Designing a minibinder for actin-related protein 2/3 complex subunit 5

The target is actin-related protein 2/3 complex subunit 5: MLKLADLLASNEATAALAALLAKAPVNARSQAVKDQALGQVLRVLMHVRGANGIESCIAALPEPLLDPLMKYIYRGFEVIQDNHAHLLTWHEKAVAKGQIGCVVRALTDRKRV

The starting binder, and the first baseline, is: SRYEIAKEIVKMAETEPPEKTYEKIEKELEKASREDPKVKEEYEKNKDIIEEYKEEGKVPIKVIIILILIILPPP

Predicted starting complex, target first:
Amino acid sequence: MLKLADLLASNEATAALAALLAKAPVNARSQAVKDQALGQVLRVLMHVRGANGIESCIAALPEPLLDPLMKYIYRGFEVIQDNHAHLLTWHEKAVAKGQIGCVVRALTDRKRV
Amino acid sequence: SRYEIAKEIVKMAETEPPEKTYEKIEKELEKASREDPKVKEEYEKNKDIIEEYKEEGKVPIKVIIILILIILPPP
Repeated sequence: MLKLADLLASNEATAALAALLAKAPVNARSQAVKDQALGQVLRVLMHVRGANGIESCIAALPEPLLDPLMKYIYRGFEVIQDNHAHLLTWHEKAVAKGQIGCVVRALTDRKRV
Repeated sequence: SRYEIAKEIVKMAETEPPEKTYEKIEKELEKASREDPKVKEEYEKNKDIIEEYKEEGKVPIKVIIILILIILPPP
């Protein structure tokens, strides 16, 4: 399997994000495992530049993956020290696709990233 | 729009004292509450939580985003 760095270098951010979201370790008991996955997701989110790039990435993303994406966005708000406006753009475009339901599910679902 | 307001607030939280950030949050929530009774109801329900975080001297970004996106009307 290709490493995350290789996917980002070849501008395949959507494929990298989809793979990470599909494997989100919501059942893991180790916070270190969850934090490692979070770090990889955040690396992809920060790699994608511009509102149009973010919107295109989300448009290509399979619909079921919006729920883990929203969970990671909220985890990102808890841990990043700057670039909050960039993460808000991800939130904005994700909500435009998934509507209020994806927000509510991310905030209330017991399966956490 | 509410995302433009939210982006302004998070940039303030990165650079300004927490007190200024809460002033902005409360100003925007009170303005929206005058325009929409549903926002007023949600603002009143959450006032105590906002006051608790103000006493801690922290601006928990997650809470700010939730309040902005749920309470403020959509564009």

All structures and binding effects described here are computed, not measured.

1. The first step is Y3E+E14D+I66K+L69S. In the baseline, binder Y3 lies against target H91 and E92, E14 hydrogen-bonds to target H84, and I66 and L69 rest on target L107 and H91, respectively. As a result of these mutations, predicted affinity is lost. The variant has no reliable placement on the target. Trading three large, mostly nonpolar side chains for polar ones may be costly, but no single mutation can be blamed.

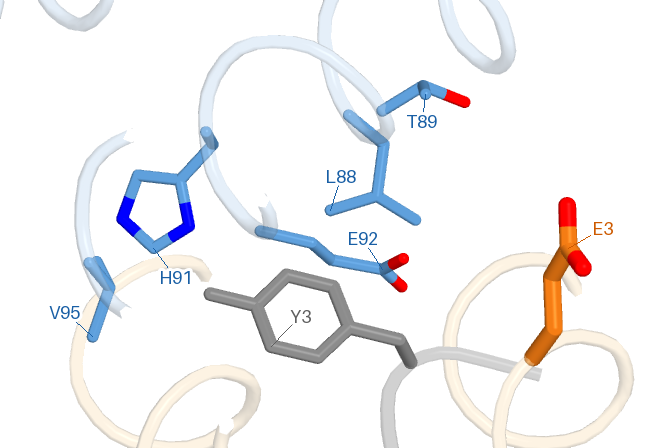
Y3E beside target H91 and E92, with the old side chain in gray, the new one in orange and target residues in blue. Here and below, any dashes link polar atoms that lie close in one sampled model; the text goes by what most predictions agree on, which may be fewer bonds.

2. In K7I+I70M, binder K7 starts out touching target A85 and L88, with a hydrogen bond to T89 and a salt bridge to E92; binder I70 has no steady partner. Swapped into the baseline, the pair impairs predicted binding. The bound arrangement is uncertain, but isoleucine can make neither of lysine's polar interactions, which plausibly contributes.

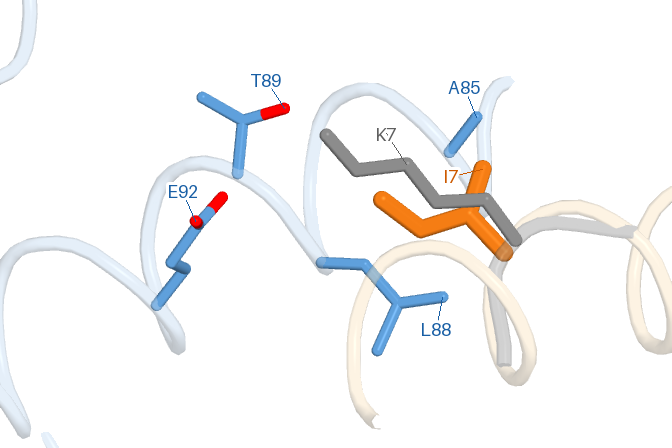
K7I, overlaid on the baseline pose, with target A85, L88, T89 and E92.

3. A6G+L69K alters binder A6, which grazes target L88, and binder L69, which leans on target H91. With these mutations, the binder is expected to grip the target worse. No dependable complex emerges. Glycine may loosen the binder's first helix, although its effect cannot be separated from the lysine's.

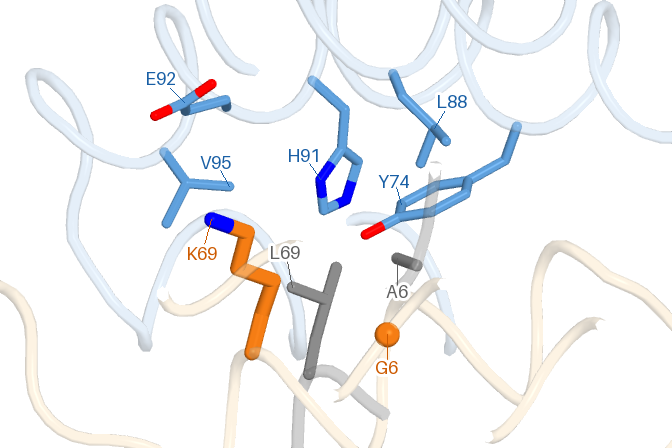
L69K and A6G near target Y74, L88 and H91.

4. A6K+V10I+I61Q+L69P changes the same two positions along with binder V10, which contacts target H84 and L88, and binder I61, which contacts target F77 and H84. Computed affinity falls as a result, and the new contacts cannot be assigned. Proline is one suspect, since it lacks the backbone amide hydrogen that the binder's fourth helix would normally use.

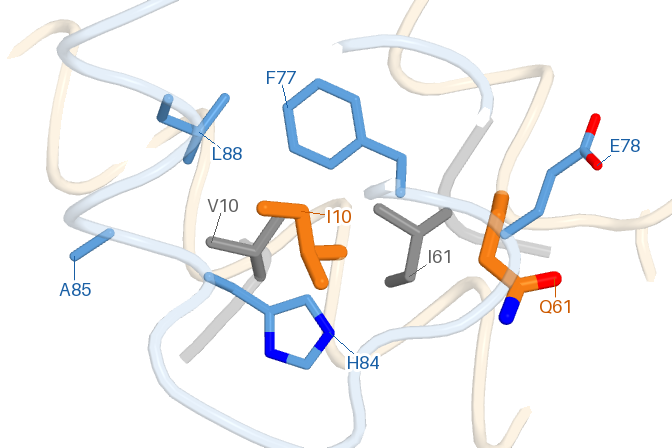
V10I and I61Q with target F77, H84 and L88.

5. A6S+K7S+E14D+I70V replaces binder K7 and E14, the first helix's polar links to target T89, E92 and H84, together with the binder's little-engaged A6 and I70. Introduced into the baseline, the set weakens modelled binding. The binder's position is unresolved; serine and aspartate may be too short to reach the partners of lysine and glutamate.

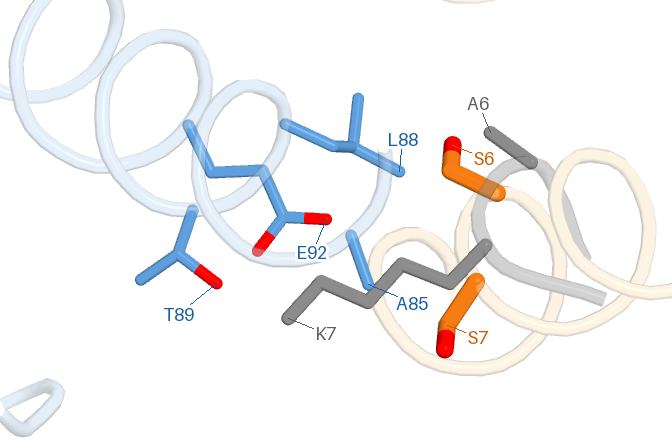
K7S and A6S facing target A85, L88, T89 and E92.

6. A6S+I61V modifies binder A6, at the edge of target L88, and binder I61, against target F77 and H84. With this pair, the predicted grip is worse. There is no trustworthy pose to explain why, though both replacements favor helices less than the residues they displace.

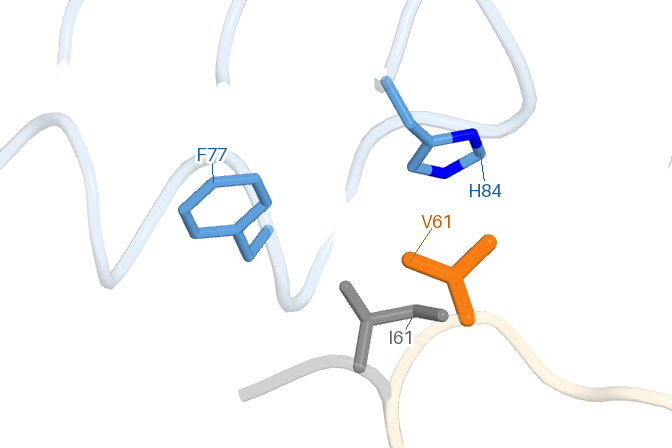
I61V beside target F77 and H84.

7. Y3Q+K62Q+I65V+I70V involves binder Y3, hydrogen-bonded to target H91; binder K62, salt-bridged to target E78; binder I65, seated on target F77 and L88; and the binder's unengaged I70. The mutations cost predicted affinity, so the starting design remains the baseline. No clear binding mode is found, and the loss of a ring, a charge and some nonpolar bulk could each contribute.

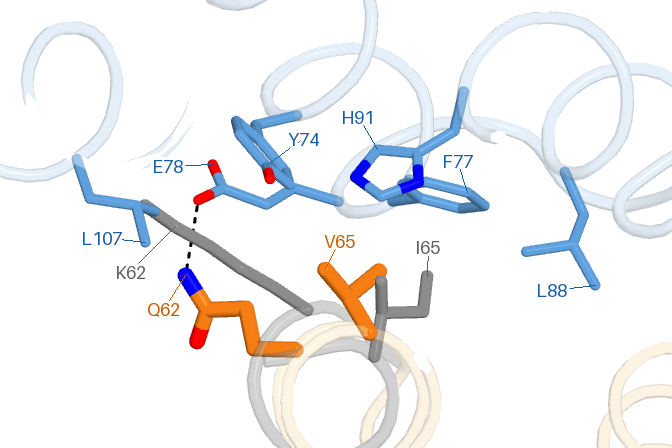
I65V and K62Q with target F77, E78 and L88.

8. A6L+I61N+I65L+P73I revisits binder A6, I61 and I65, which lie around target F77, H84 and L88, and adds binder P73, a loop residue without a steady contact. Swapped into the baseline, the set greatly boosts predicted binding, and this variant becomes the baseline. The binder shifts on the target. Its N61 hydrogen-bonds to the backbone of target F77, E78 and I80, as well as to H84. Binder L6 settles on target L88, L65 on target F77 and E78, and I73 on target V103. Binder V10 and K11 also reach target A85, while binder E14 gives up its hold on the side chain of target H84. Asparagine's amide, both donor and acceptor, seems well suited to the backbone exposed where a target helix turns into a loop, and the added nonpolar contacts probably help. The credit belongs to the four mutations jointly.

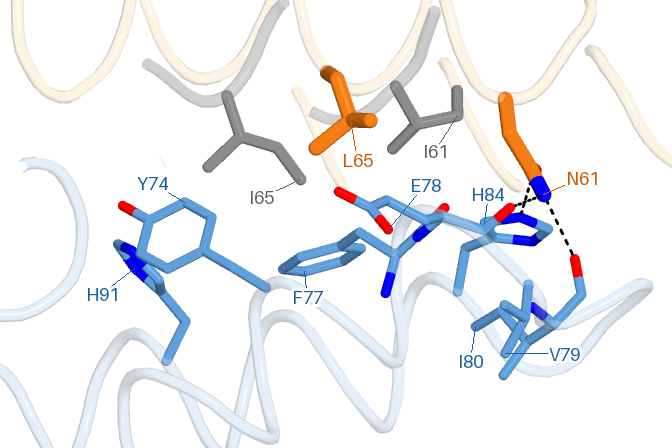
I61N and I65L among target F77, E78, I80 and H84.

9. I68T+L69F changes binder I68, which nestles against target F77 and L88, and binder L69, which now only brushes target L107. As a result, much predicted affinity is lost. Binder F69 does engage target Y74 and L107, but binder T68 makes only glancing contact with target Y74 and L88. The likely reading is that a smaller, polar threonine covers this hydrophobic patch poorly, and the neighboring ring does not compensate.

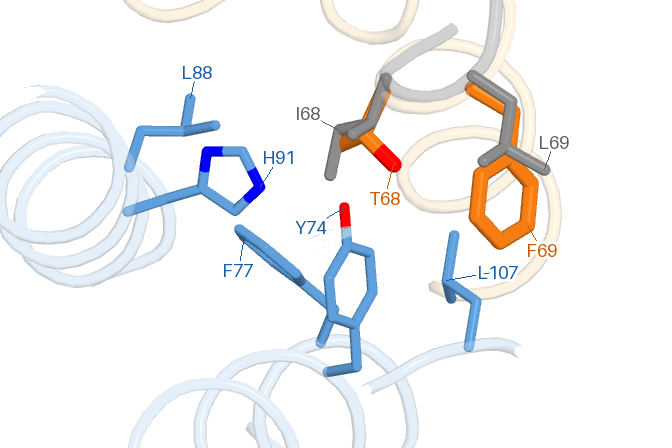
I68T and L69F with target Y74, F77, L88 and L107.

10. N61Q+I73M alters binder N61, with its hydrogen bonds to the target backbone and H84, and binder I73, which sits on target V103. With these mutations, the binder is predicted to grip far worse. Of those hydrogen bonds, Q61 keeps only the one to target I80, and it rests against target Q81. Binder M73 finds no lasting partner, and binder V10 and K11 lose contacts too. Glutamine offers the same amide one methylene farther out, which suggests that reach matters at this site, although the lost contact with target V103 may share responsibility.

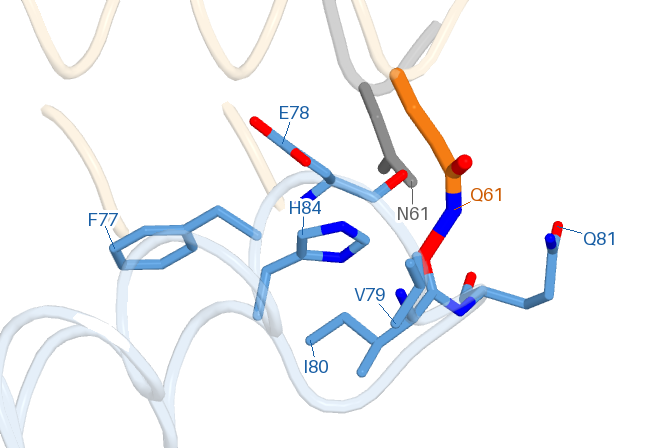
N61Q beside target F77, E78, I80, Q81 and H84.

11. Y3N+L6A+E14D+I64T acts on binder Y3, L6 and I64, which touch target H91, L88 and H84, respectively, and on binder E14, now hydrogen-bonded to the backbone of target N83. Placed in the baseline, the set severely impairs computed binding. The variant cannot be positioned with confidence. Every replacement is smaller, so several contacts may be withdrawn at once.

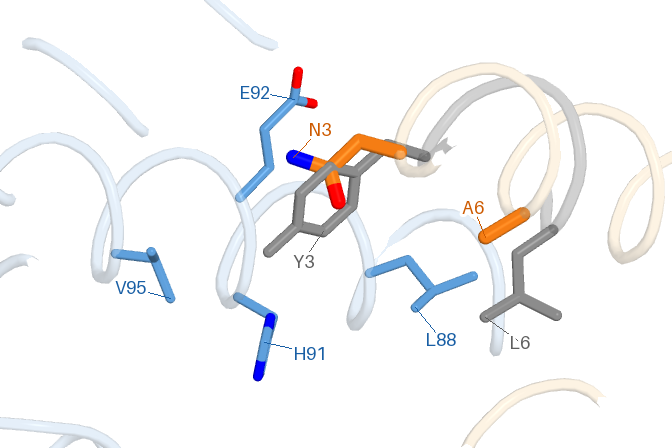
Y3N and L6A, overlaid on the baseline pose, with target L88, H91 and E92.

12. In L65G+L72F, binder L65 begins against target F77 and E78, while binder L72 skims target L88 and H91. Predicted affinity drops sharply as a result, and no reliable complex is obtained. Glycine removes the side chain that covers the target's aromatic ring and may destabilize the helix; crowding by the new phenylalanine is also possible.

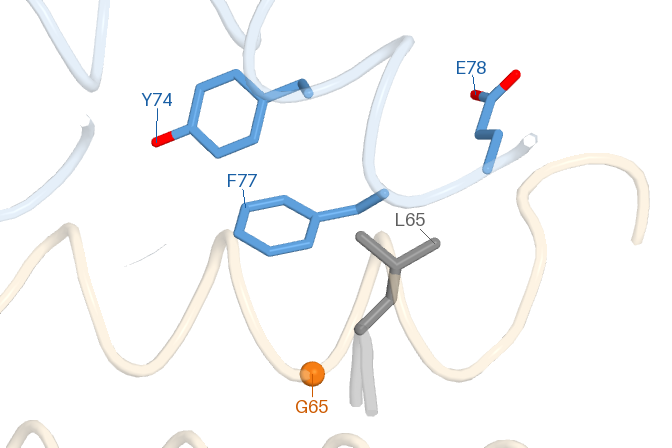
L65G opposite target Y74, F77 and E78.

13. Y3R+I68L exchanges binder Y3, on target H91 and E92, and binder I68, on target F77 and L88. With this pair, the modelled grip is far worse, and the binding geometry is left in doubt. Arginine might pair with target E92 in principle, but it may not reproduce the fit of a tyrosine ring. Leucine's different branching could matter as well.

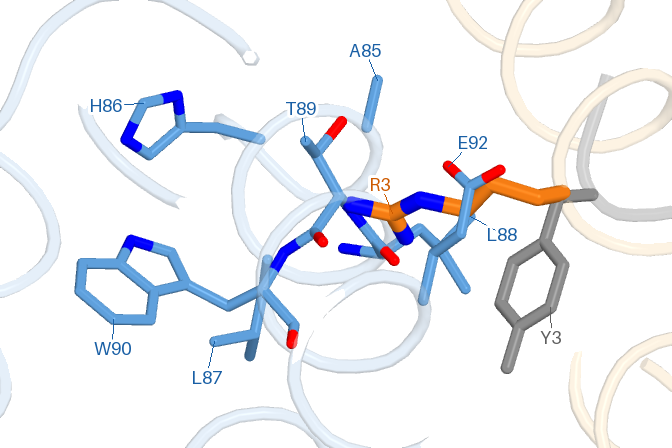
Y3R, overlaid on the baseline pose, near target L88, T89 and E92.

14. A32L+L69K changes binder A32, in the second helix with no steady target contact, and binder L69, at the fringe of target L107. Swapped into the baseline, the pair improves predicted binding, and both mutations are carried forward. Neither new side chain touches the target consistently, so the contacts do not explain the gain. Leucine might stabilize the binder's own fold, or lysine might suit an exposed position. L69K also appears in step 3, a reminder that a mutation in a losing combination can belong to a winning one in another setting.

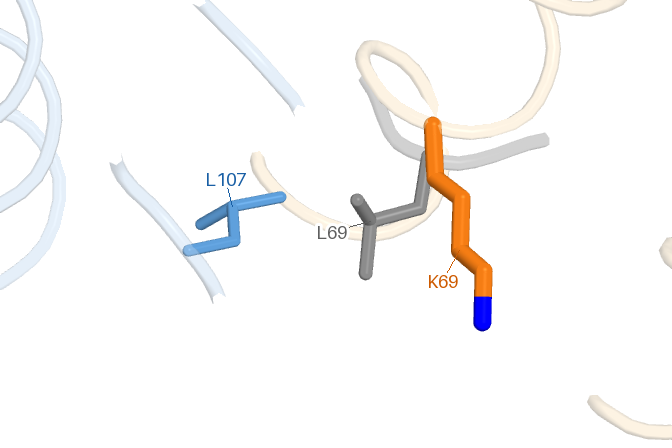
L69K with target L107.

15. K7E+L65K replaces binder K7, still bonded to target T89 and E92, and binder L65, which now lies against target Y74 and F77. As a result, a large amount of predicted affinity is lost. Binder E7 retains contact with target L88 but loses both polar links and brings a negative charge close to target E92. Binder K65 touches target F77 and forms a salt bridge with E78, but leaves Y74. The charge reversal probably outweighs the new ion pair, and poorer coverage of the aromatic rings may add to the cost.

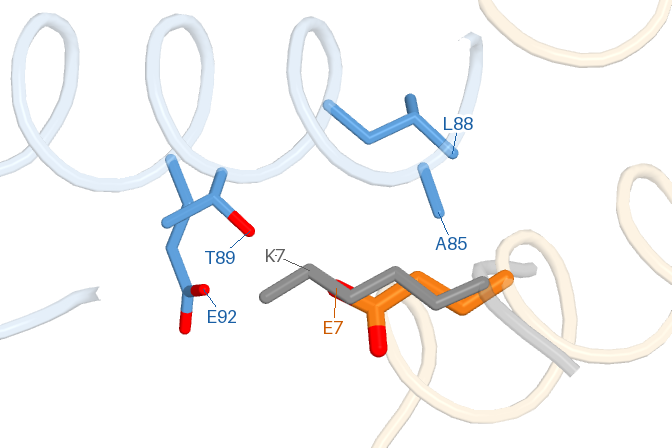
K7E facing target A85, L88, T89 and E92.

16. Y3R+L6F+I64V+L65K alters binder Y3, on target H91 and E92; binder L6, on target L88; binder I64, on target H84; and binder L65, on target Y74 and F77. With these mutations, the binder is expected to grip far worse, and the baseline stands. No credible pose is available. Y3R and L65K each recur from an earlier losing step, which hints that long, charged side chains fit these positions poorly, though neither is tested alone.

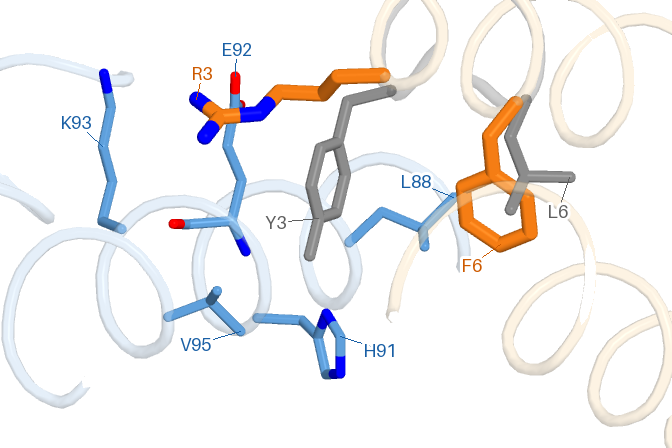
Y3R and L6F, overlaid on the baseline pose, with target L88, H91 and E92.

The best design carries A6L+A32L+I61N+I65L+L69K+P73I, from steps 8 and 14. It is predicted to bind far better than the starting design, and its interface is modelled with confidence.

Its sequence is: SRYEILKEIVKMAETEPPEKTYEKIEKELEKLSREDPKVKEEYEKNKDIIEEYKEEGKVPNKVILILIKIILIPP

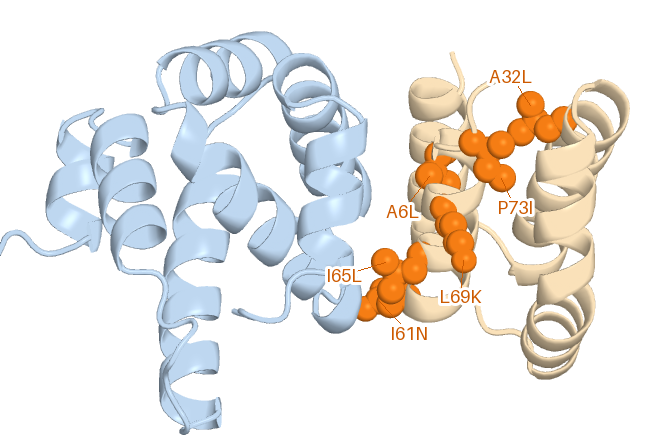
The whole final complex, with the target in pale blue, the binder in pale orange and side chains that differ from the start as orange spheres.

The predictions favor a binder that covers the target's Y74, F77 and L88 with aliphatic side chains from two helices: L6 and V10 on the first, and L65 and I68 on the fourth. Binder I64 extends this surface to target H84, while binder L72 and I73 carry it toward target I100 and V103.

Around that nonpolar center, they favor polar groups of the appropriate length and charge. On the binder, these are a short amide at position 61 for the backbone of target F77, E78 and I80; a lysine at 7 for target T89 and E92; a tyrosine at 3 for target H91; and a glutamate at 14 for the backbone of target N83. Binder position 69 need not be hydrophobic in the final arrangement.

The predictions disfavor binder variants with a negative charge at 7, a longer amide at 61, a replacement for the tyrosine at 3, small or polar residues at 65 and 68, or glycine or proline within the contacting helices. Because every step combines mutations, each of these preferences is an inference from groups of changes.